A small metal-binding protein from Zetaproteobacteria poses a problem of mixed chemistry: its helices display aromatic and aliphatic side chains close to several carboxylates. A binder must cover this surface while offsetting the cost of stripping water from its charged groups.

The target sequence is: MKKILFLFSLLAFSLPAHAGLTSVEDRAQEVRAQVEGNNNYHAELARQFATIAVTEKGEHDTQTAQEFIKMAEEHAAQAGGAQ

The starting design, a 65-residue minibinder with two helices, is: MKRKERKLLIKEFQKVKQAAKKRAKKKGGGKKSIRIKRLIATLQAIIKKFKKELLEEELEEELNQ

Folding the sequences together gives this model.
Amino acid sequence: MKKILFLFSLLAFSLPAHAGLTSVEDRAQEVRAQVEGNNNYHAELARQFATIAVTEKGEHDTQTAQEFIKMAEEHAAQAGGAQ
Amino acid sequence: MKRKERKLLIKEFQKVKQAAKKRAKKKGGGKKSIRIKRLIATLQAIIKKFKKELLEEELEEELNQ
């Protein structure tokens, strides 16, 4: 039963409270989930930009982190062809 | 990833690197200049990685003819 409770806790955390959460790390996680298994041009850009964004936030360059996570999200949306 | 897509990916990162270089010229010295130089180095490493993958893909195709 403890494994099941742990999985429910992960699901609760993997459901972003809303798209309004602004953490770069949370947005990067969402980008990676959105493009998981996708190897096209947009998916690769999304993954690389998300990684750069988290790195830049860790180095306290919040402005640069926000720019890269925005680009990551834009490419993640295009990766599936859903727009 | 197709060869054409990898070339486009490299070009896109080159554009991002050039934008970072332009920003670095405006900043001059200081802590933000150091961070931007580090970002440029990261972008160059990514470009080098994808260029290496492109070359390996082209060589593999040549050998498999």

All structures and binding outcomes here come from computation, not measurement. Each step applies one or more swaps to the current lead, the best binder so far.

## Step 1

Leu9→Arg + Phe50→Asn makes the modelled interaction much weaker. In the lead, Leu9 rests against target Tyr41, Glu44 and Leu45, and Phe50 against Glu44. The variant cannot be placed reliably, perhaps because both helices lose a nonpolar contact at once.

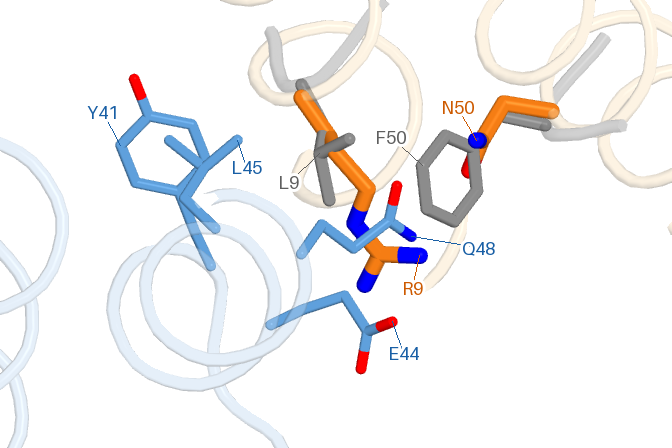
Leu9→Arg + Phe50→Asn near target Tyr41, Glu44 and Leu45, with old side chains gray, new ones orange and target residues blue. Each close-up shows one of several predicted models, with close polar atoms joined by dashes; only those that persist from model to model count as bonds in the text.

## Step 2

Arg23→Gln gives a predicted loss. Arg23, on helix 1, forms a salt bridge with target Glu67, whereas neutral glutamine finds no lasting partner. The positive charge appears to matter here.

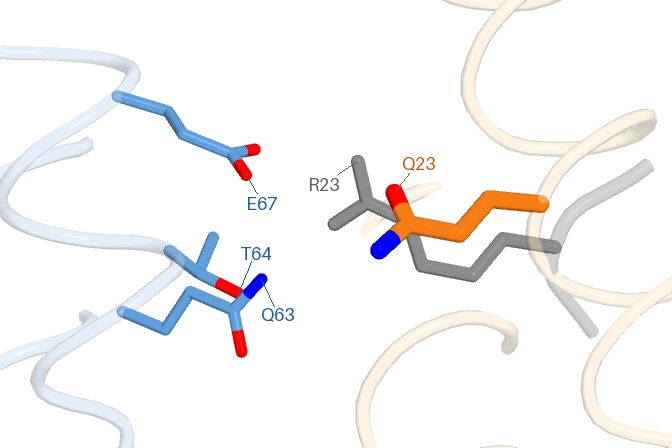
Arg23→Gln beside target Gln63, Thr64 and Glu67.

## Step 3

Glu12→Asn + Lys49→Asn brings a large predicted loss. Position 12 trades packing against target Leu45 for a hydrogen bond to Tyr41, and position 49 loses a glancing contact with target Gln48. Binder Val16 also leaves target Phe49, suggesting that the new bond cannot repay the lost packing.

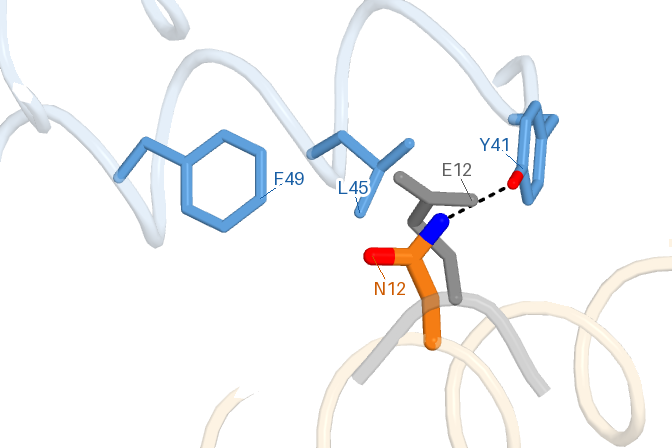
Glu12→Asn with target Tyr41, Leu45 and Phe49.

## Step 4

With Phe13→Thr + Leu39→Val, the modelled interaction gets weaker. Phe13 covers target Leu45, Gln48 and Phe49, while the small, polar threonine only grazes Leu45. Val39 keeps target Phe68 and adds Ile52 and Glu56. Other contacts form too, but binder Met1, Glu5 and Glu12 lose theirs, so a loosened helix 1 may outweigh the additions.

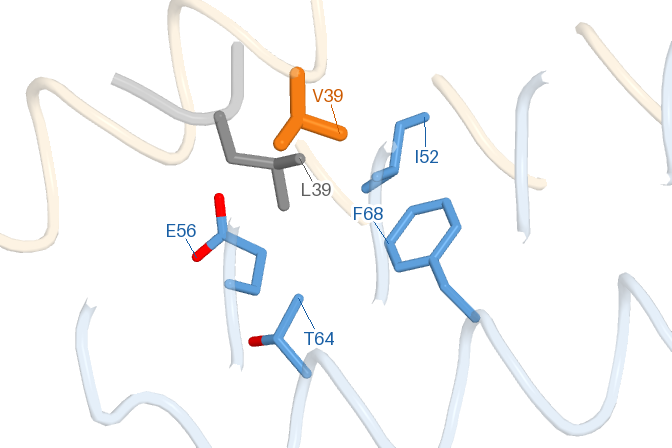
Leu39→Val among target Ile52, Glu56, Thr64 and Phe68.

## Step 5

Glu12→Lys weakens the modelled interaction. Glutamate lies against target Leu45, whereas lysine pairs with target Glu67 in a different binding pose. A new salt bridge need not help when the rest of the interface rearranges with it.

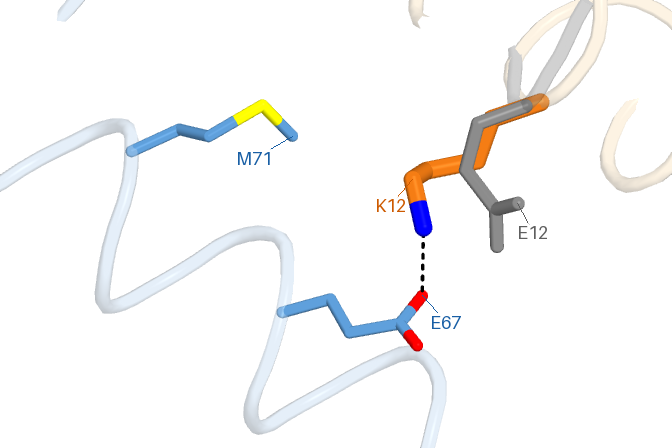
Glu12→Lys near target Glu67 and Met71, with the old binder overlaid on the new pose.

## Step 6

Val16→Trp + Arg35→Lys leaves predicted binding about the same. Tryptophan retains valine's contacts with target Phe49 and Phe68 and reaches Met71. Lys35 stays against target Asp61 but lacks arginine's hydrogen bond to the Glu59 backbone. The effects may be small, or may cancel.

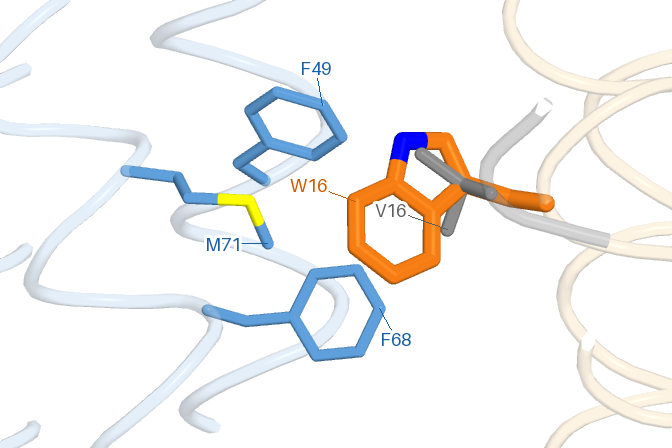
Val16→Trp with target Phe49, Phe68 and Met71.

## Step 7

Glu5→Ile + Arg38→Asn + Leu39→Arg + Phe50→Leu produces a large predicted loss. The original residues meet target Tyr41, Glu59, Phe68 and Glu44, respectively, and the variant has no dependable pose. Removing the Arg38 salt bridge and placing a charge beside target Phe68 are plausible causes, though neither is isolated.

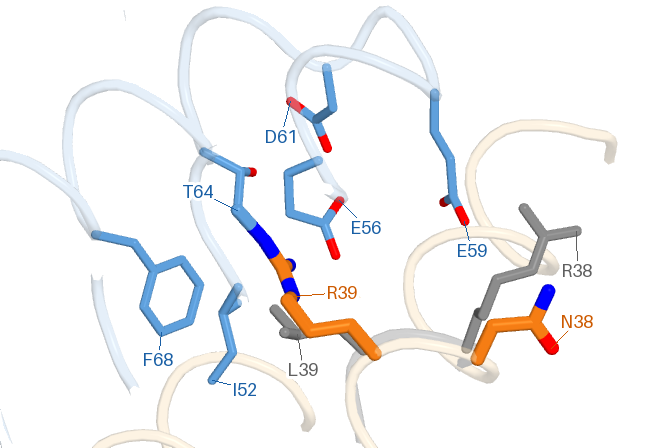
Arg38→Asn + Leu39→Arg near target Glu56, Glu59, Asp61 and Phe68.

## Step 8

Thr42→Arg makes the modelled interaction stronger and is carried forward. Threonine, on helix 2, has no persistent partner. Arginine extends along target Thr55 and forms salt bridges with Glu56 and Glu59, so its length and charge seem well matched to this acidic patch.

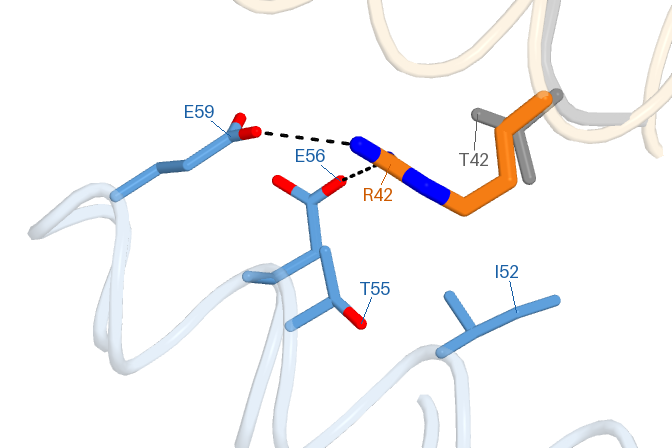
Thr42→Arg with target Ile52, Thr55, Glu56 and Glu59.

## Step 9

Glu5→Asp + Leu8→Lys yields a predicted gain, and both swaps join the current lead. These helix 1 positions lie against target Tyr41 before and after, so the contacts do not explain the improvement.

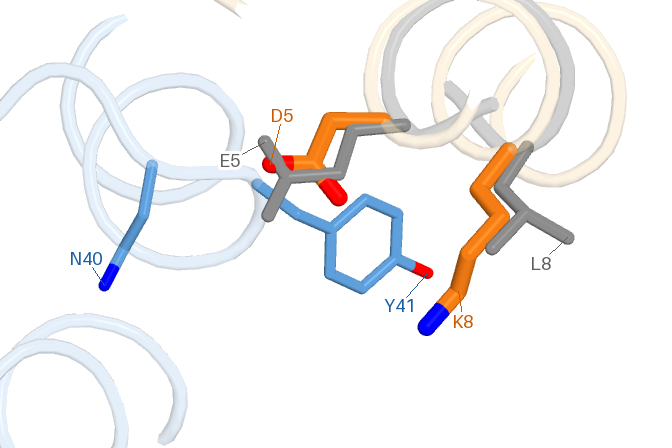
Glu5→Asp + Leu8→Lys beside target Asn40 and Tyr41.

## Step 10

Lys8→Arg + Lys31→Leu strengthens the modelled interaction, and the pair is kept. Position 8 remains on target Tyr41, while position 31 has no stable contact in either form. Binder Arg35 newly meets target His60, which may contribute, but neither swap can take sole credit.

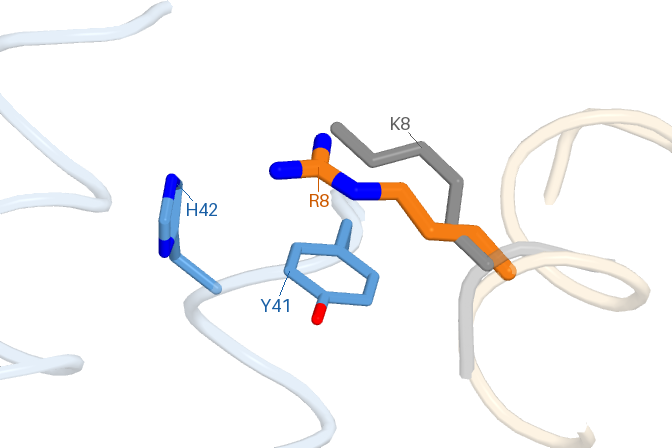
Lys8→Arg near target Tyr41 and His42.

## Step 11

Leu9→Val + Phe13→Leu + Arg23→Lys + Ala24→Leu gives a predicted gain and becomes the current lead. Val9 preserves the contacts with target Tyr41, Glu44 and Leu45, and Leu13 holds target Leu45 and Phe49 while releasing Gln48. Lys23 maintains the bridge to target Glu67, and position 24 still has no regular partner.

Elsewhere, binder Asp5 reaches target Asn40, Arg8 hydrogen-bonds to target Tyr41, and Ile46 meets target Gln48. Smaller nonpolar side chains at 9 and 13 may let the helices settle more closely, although the gain belongs to the set.

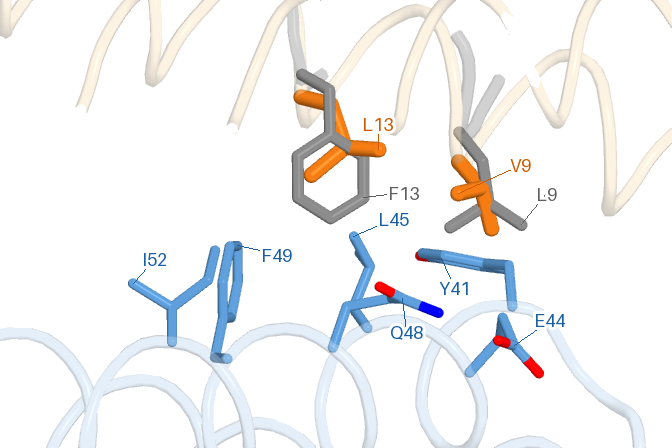
Leu9→Val + Phe13→Leu with target Tyr41, Glu44, Leu45, Gln48 and Phe49.

## Step 12

After Arg8→Lys, predicted binding is essentially unchanged, and the lead keeps arginine. Lysine still lies against target Tyr41 but forms no hydrogen bond, which suggests that this bond adds little.

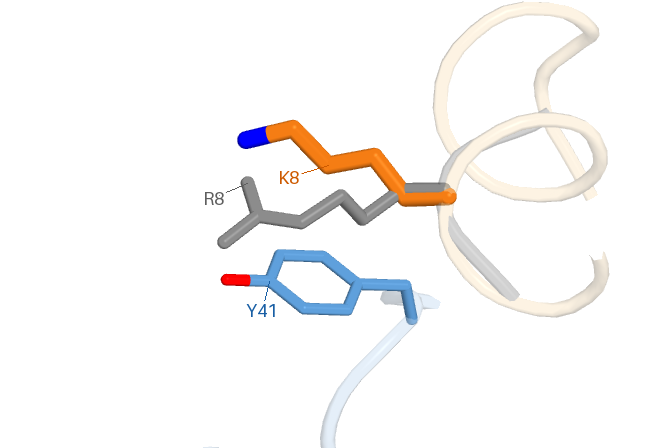
Arg8→Lys beside target Tyr41.

## Step 13

Val9→Lys + Glu12→Ile + Arg35→Lys + Phe50→Asn greatly weakens the modelled interaction. Lys9 gains a salt bridge to target Glu44 but leaves Tyr41, which Ile12 now touches. Lys35 moves from target Asp61 to Glu59. Asn50 merely brushes target Gln48, where phenylalanine covers both Glu44 and Gln48, and binder Asp5, Arg8 and Ile46 also lose contacts. The new polar interactions apparently cannot replace nonpolar packing.

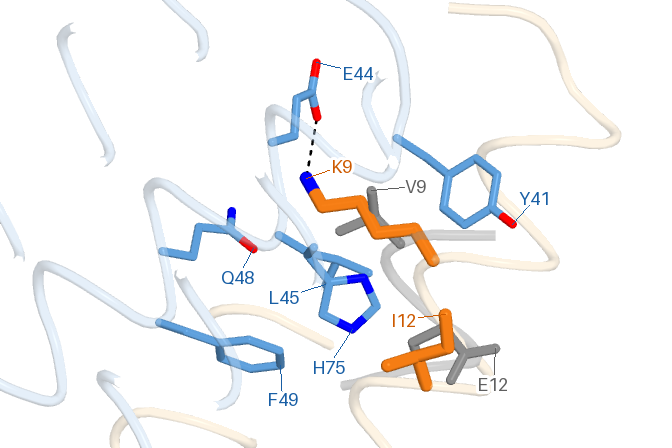
Val9→Lys + Glu12→Ile among target Tyr41, Glu44, Leu45 and Phe49.

## Step 14

For Asp5→Trp + Leu39→Asn, the predicted loss is large. Trp5 keeps target Tyr41 and exchanges Asn40 for Glu44, which binder Met1 no longer touches. Asn39 remains against target Phe68, now joined by binder Leu43. A polar amide probably suits that ring less well than leucine does, though the bulky tryptophan may share the blame.

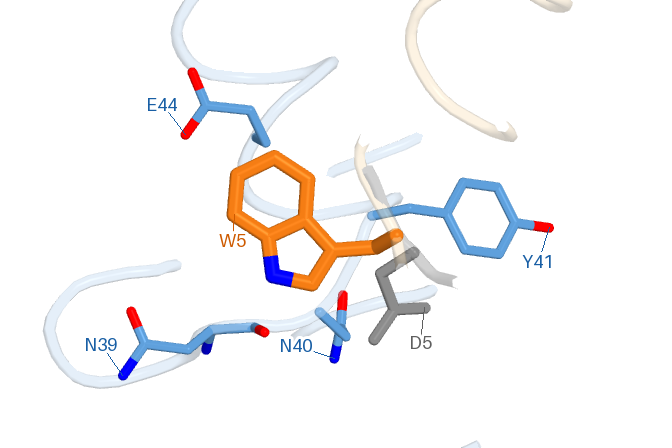
Asp5→Trp near target Asn39, Asn40, Tyr41 and Glu44.

## Step 15

Arg8→Lys + Phe50→Asp leaves the modelled interaction far weaker. The binder shifts: position 50 abandons target Glu44 and Gln48 to hydrogen-bond with Tyr41, Lys8 disengages, and binder Met1, Asp5 and Leu13 lose packing. Because Arg8→Lys alone is neutral, Asp50 is the likely cause, plausibly through loss of the ring and repulsion from target Glu44.

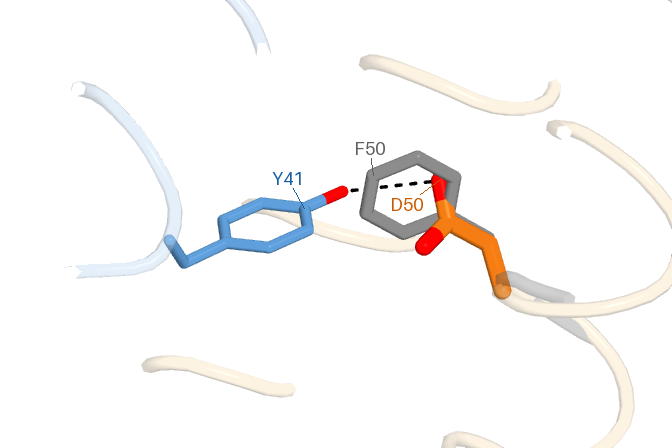
Phe50→Asp and target Tyr41, with the old binder overlaid on the new pose.

## Step 16

Glu12→Ile + Ala45→Gly results in a predicted loss. Ile12 keeps target Leu45 and adds Tyr41, whose hydrogen bond with binder Arg8 disappears, though step 12 suggests that this costs little. Binder position 45 has no consistent contact either way. Glycine may destabilize helix 2, or position 12 may prefer glutamate; the contacts do not decide.

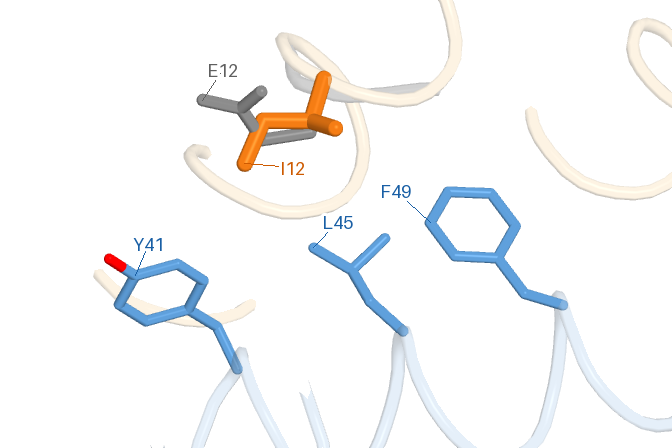
Glu12→Ile with target Tyr41, Leu45 and Phe49.

## Step 17

With Asp5→Phe + Phe50→His, the modelled interaction weakens. Phe5 meets target Asn40 and Tyr41 just as aspartate does, while His50 keeps target Glu44 but loses Gln48. The smaller, more polar ring may cover this surface less well, although the two swaps are not separated.

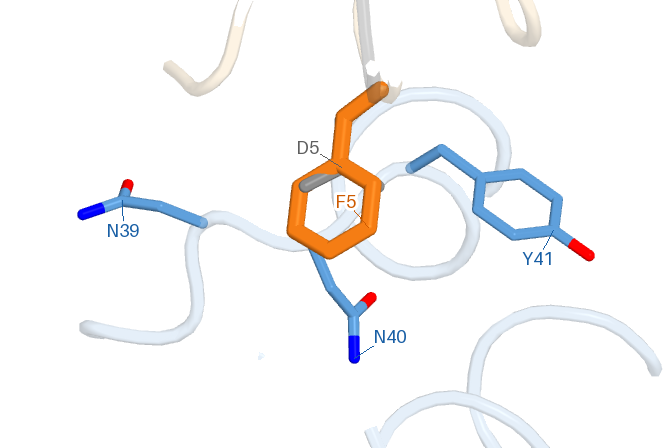
Asp5→Phe beside target Asn39, Asn40 and Tyr41.

## Step 18

Arg35→Lys + Arg42→Lys makes no appreciable difference to predicted binding, so the lead stands. Lys35 stays on target Asp61, and Lys42 preserves the bridges to target Glu56 and Glu59 while touching Thr55. Either long, basic side chain seems to serve.

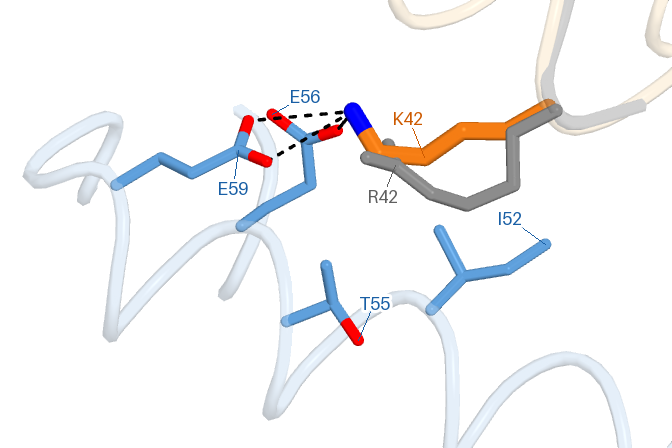
Arg42→Lys with target Ile52, Thr55, Glu56 and Glu59.

## The resulting design

The best design carries the swaps from steps 8 to 11, in sum Glu5→Asp + Leu8→Arg + Leu9→Val + Phe13→Leu + Arg23→Lys + Ala24→Leu + Lys31→Leu + Thr42→Arg. Its modelled interaction is much stronger than that of the starting design, and its interface is predicted with confidence.

Its sequence is: MKRKDRKRVIKELQKVKQAAKKKLKKKGGGLKSIRIKRLIARLQAIIKKFKKELLEEELEEELNQ

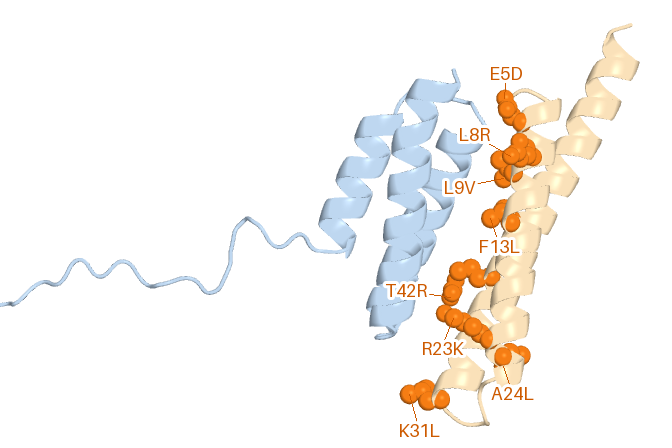
The whole final complex, with the target pale blue, the binder pale orange and side chains that differ from the start as orange spheres.

The predictions favor a nonpolar core flanked by positive charge. Binder Val9, Leu13 and Val16 cover target Tyr41, Leu45, Phe49 and Phe68, and moderately sized aliphatic side chains suffice there. On helix 2, Leu39 meets target Phe68, Ile46 meets target Gln48 and Ile52, and Phe50 lies across target Glu44 and Gln48. Arginine or lysine suits position 42, facing target Glu56 and Glu59, and position 23, facing target Glu67. Either also serves at position 8, which shares target Tyr41 with Asp5.

The predictions disfavor removing the charge at position 23 or reversing it at position 12, where no tested replacement matches glutamate. They also argue against polar or charged residues at positions 9, 13, 39 and 50, especially an acid at 50, although that evidence comes from combined swaps. New salt bridges are favored when they add to the existing packing and leave the pose intact.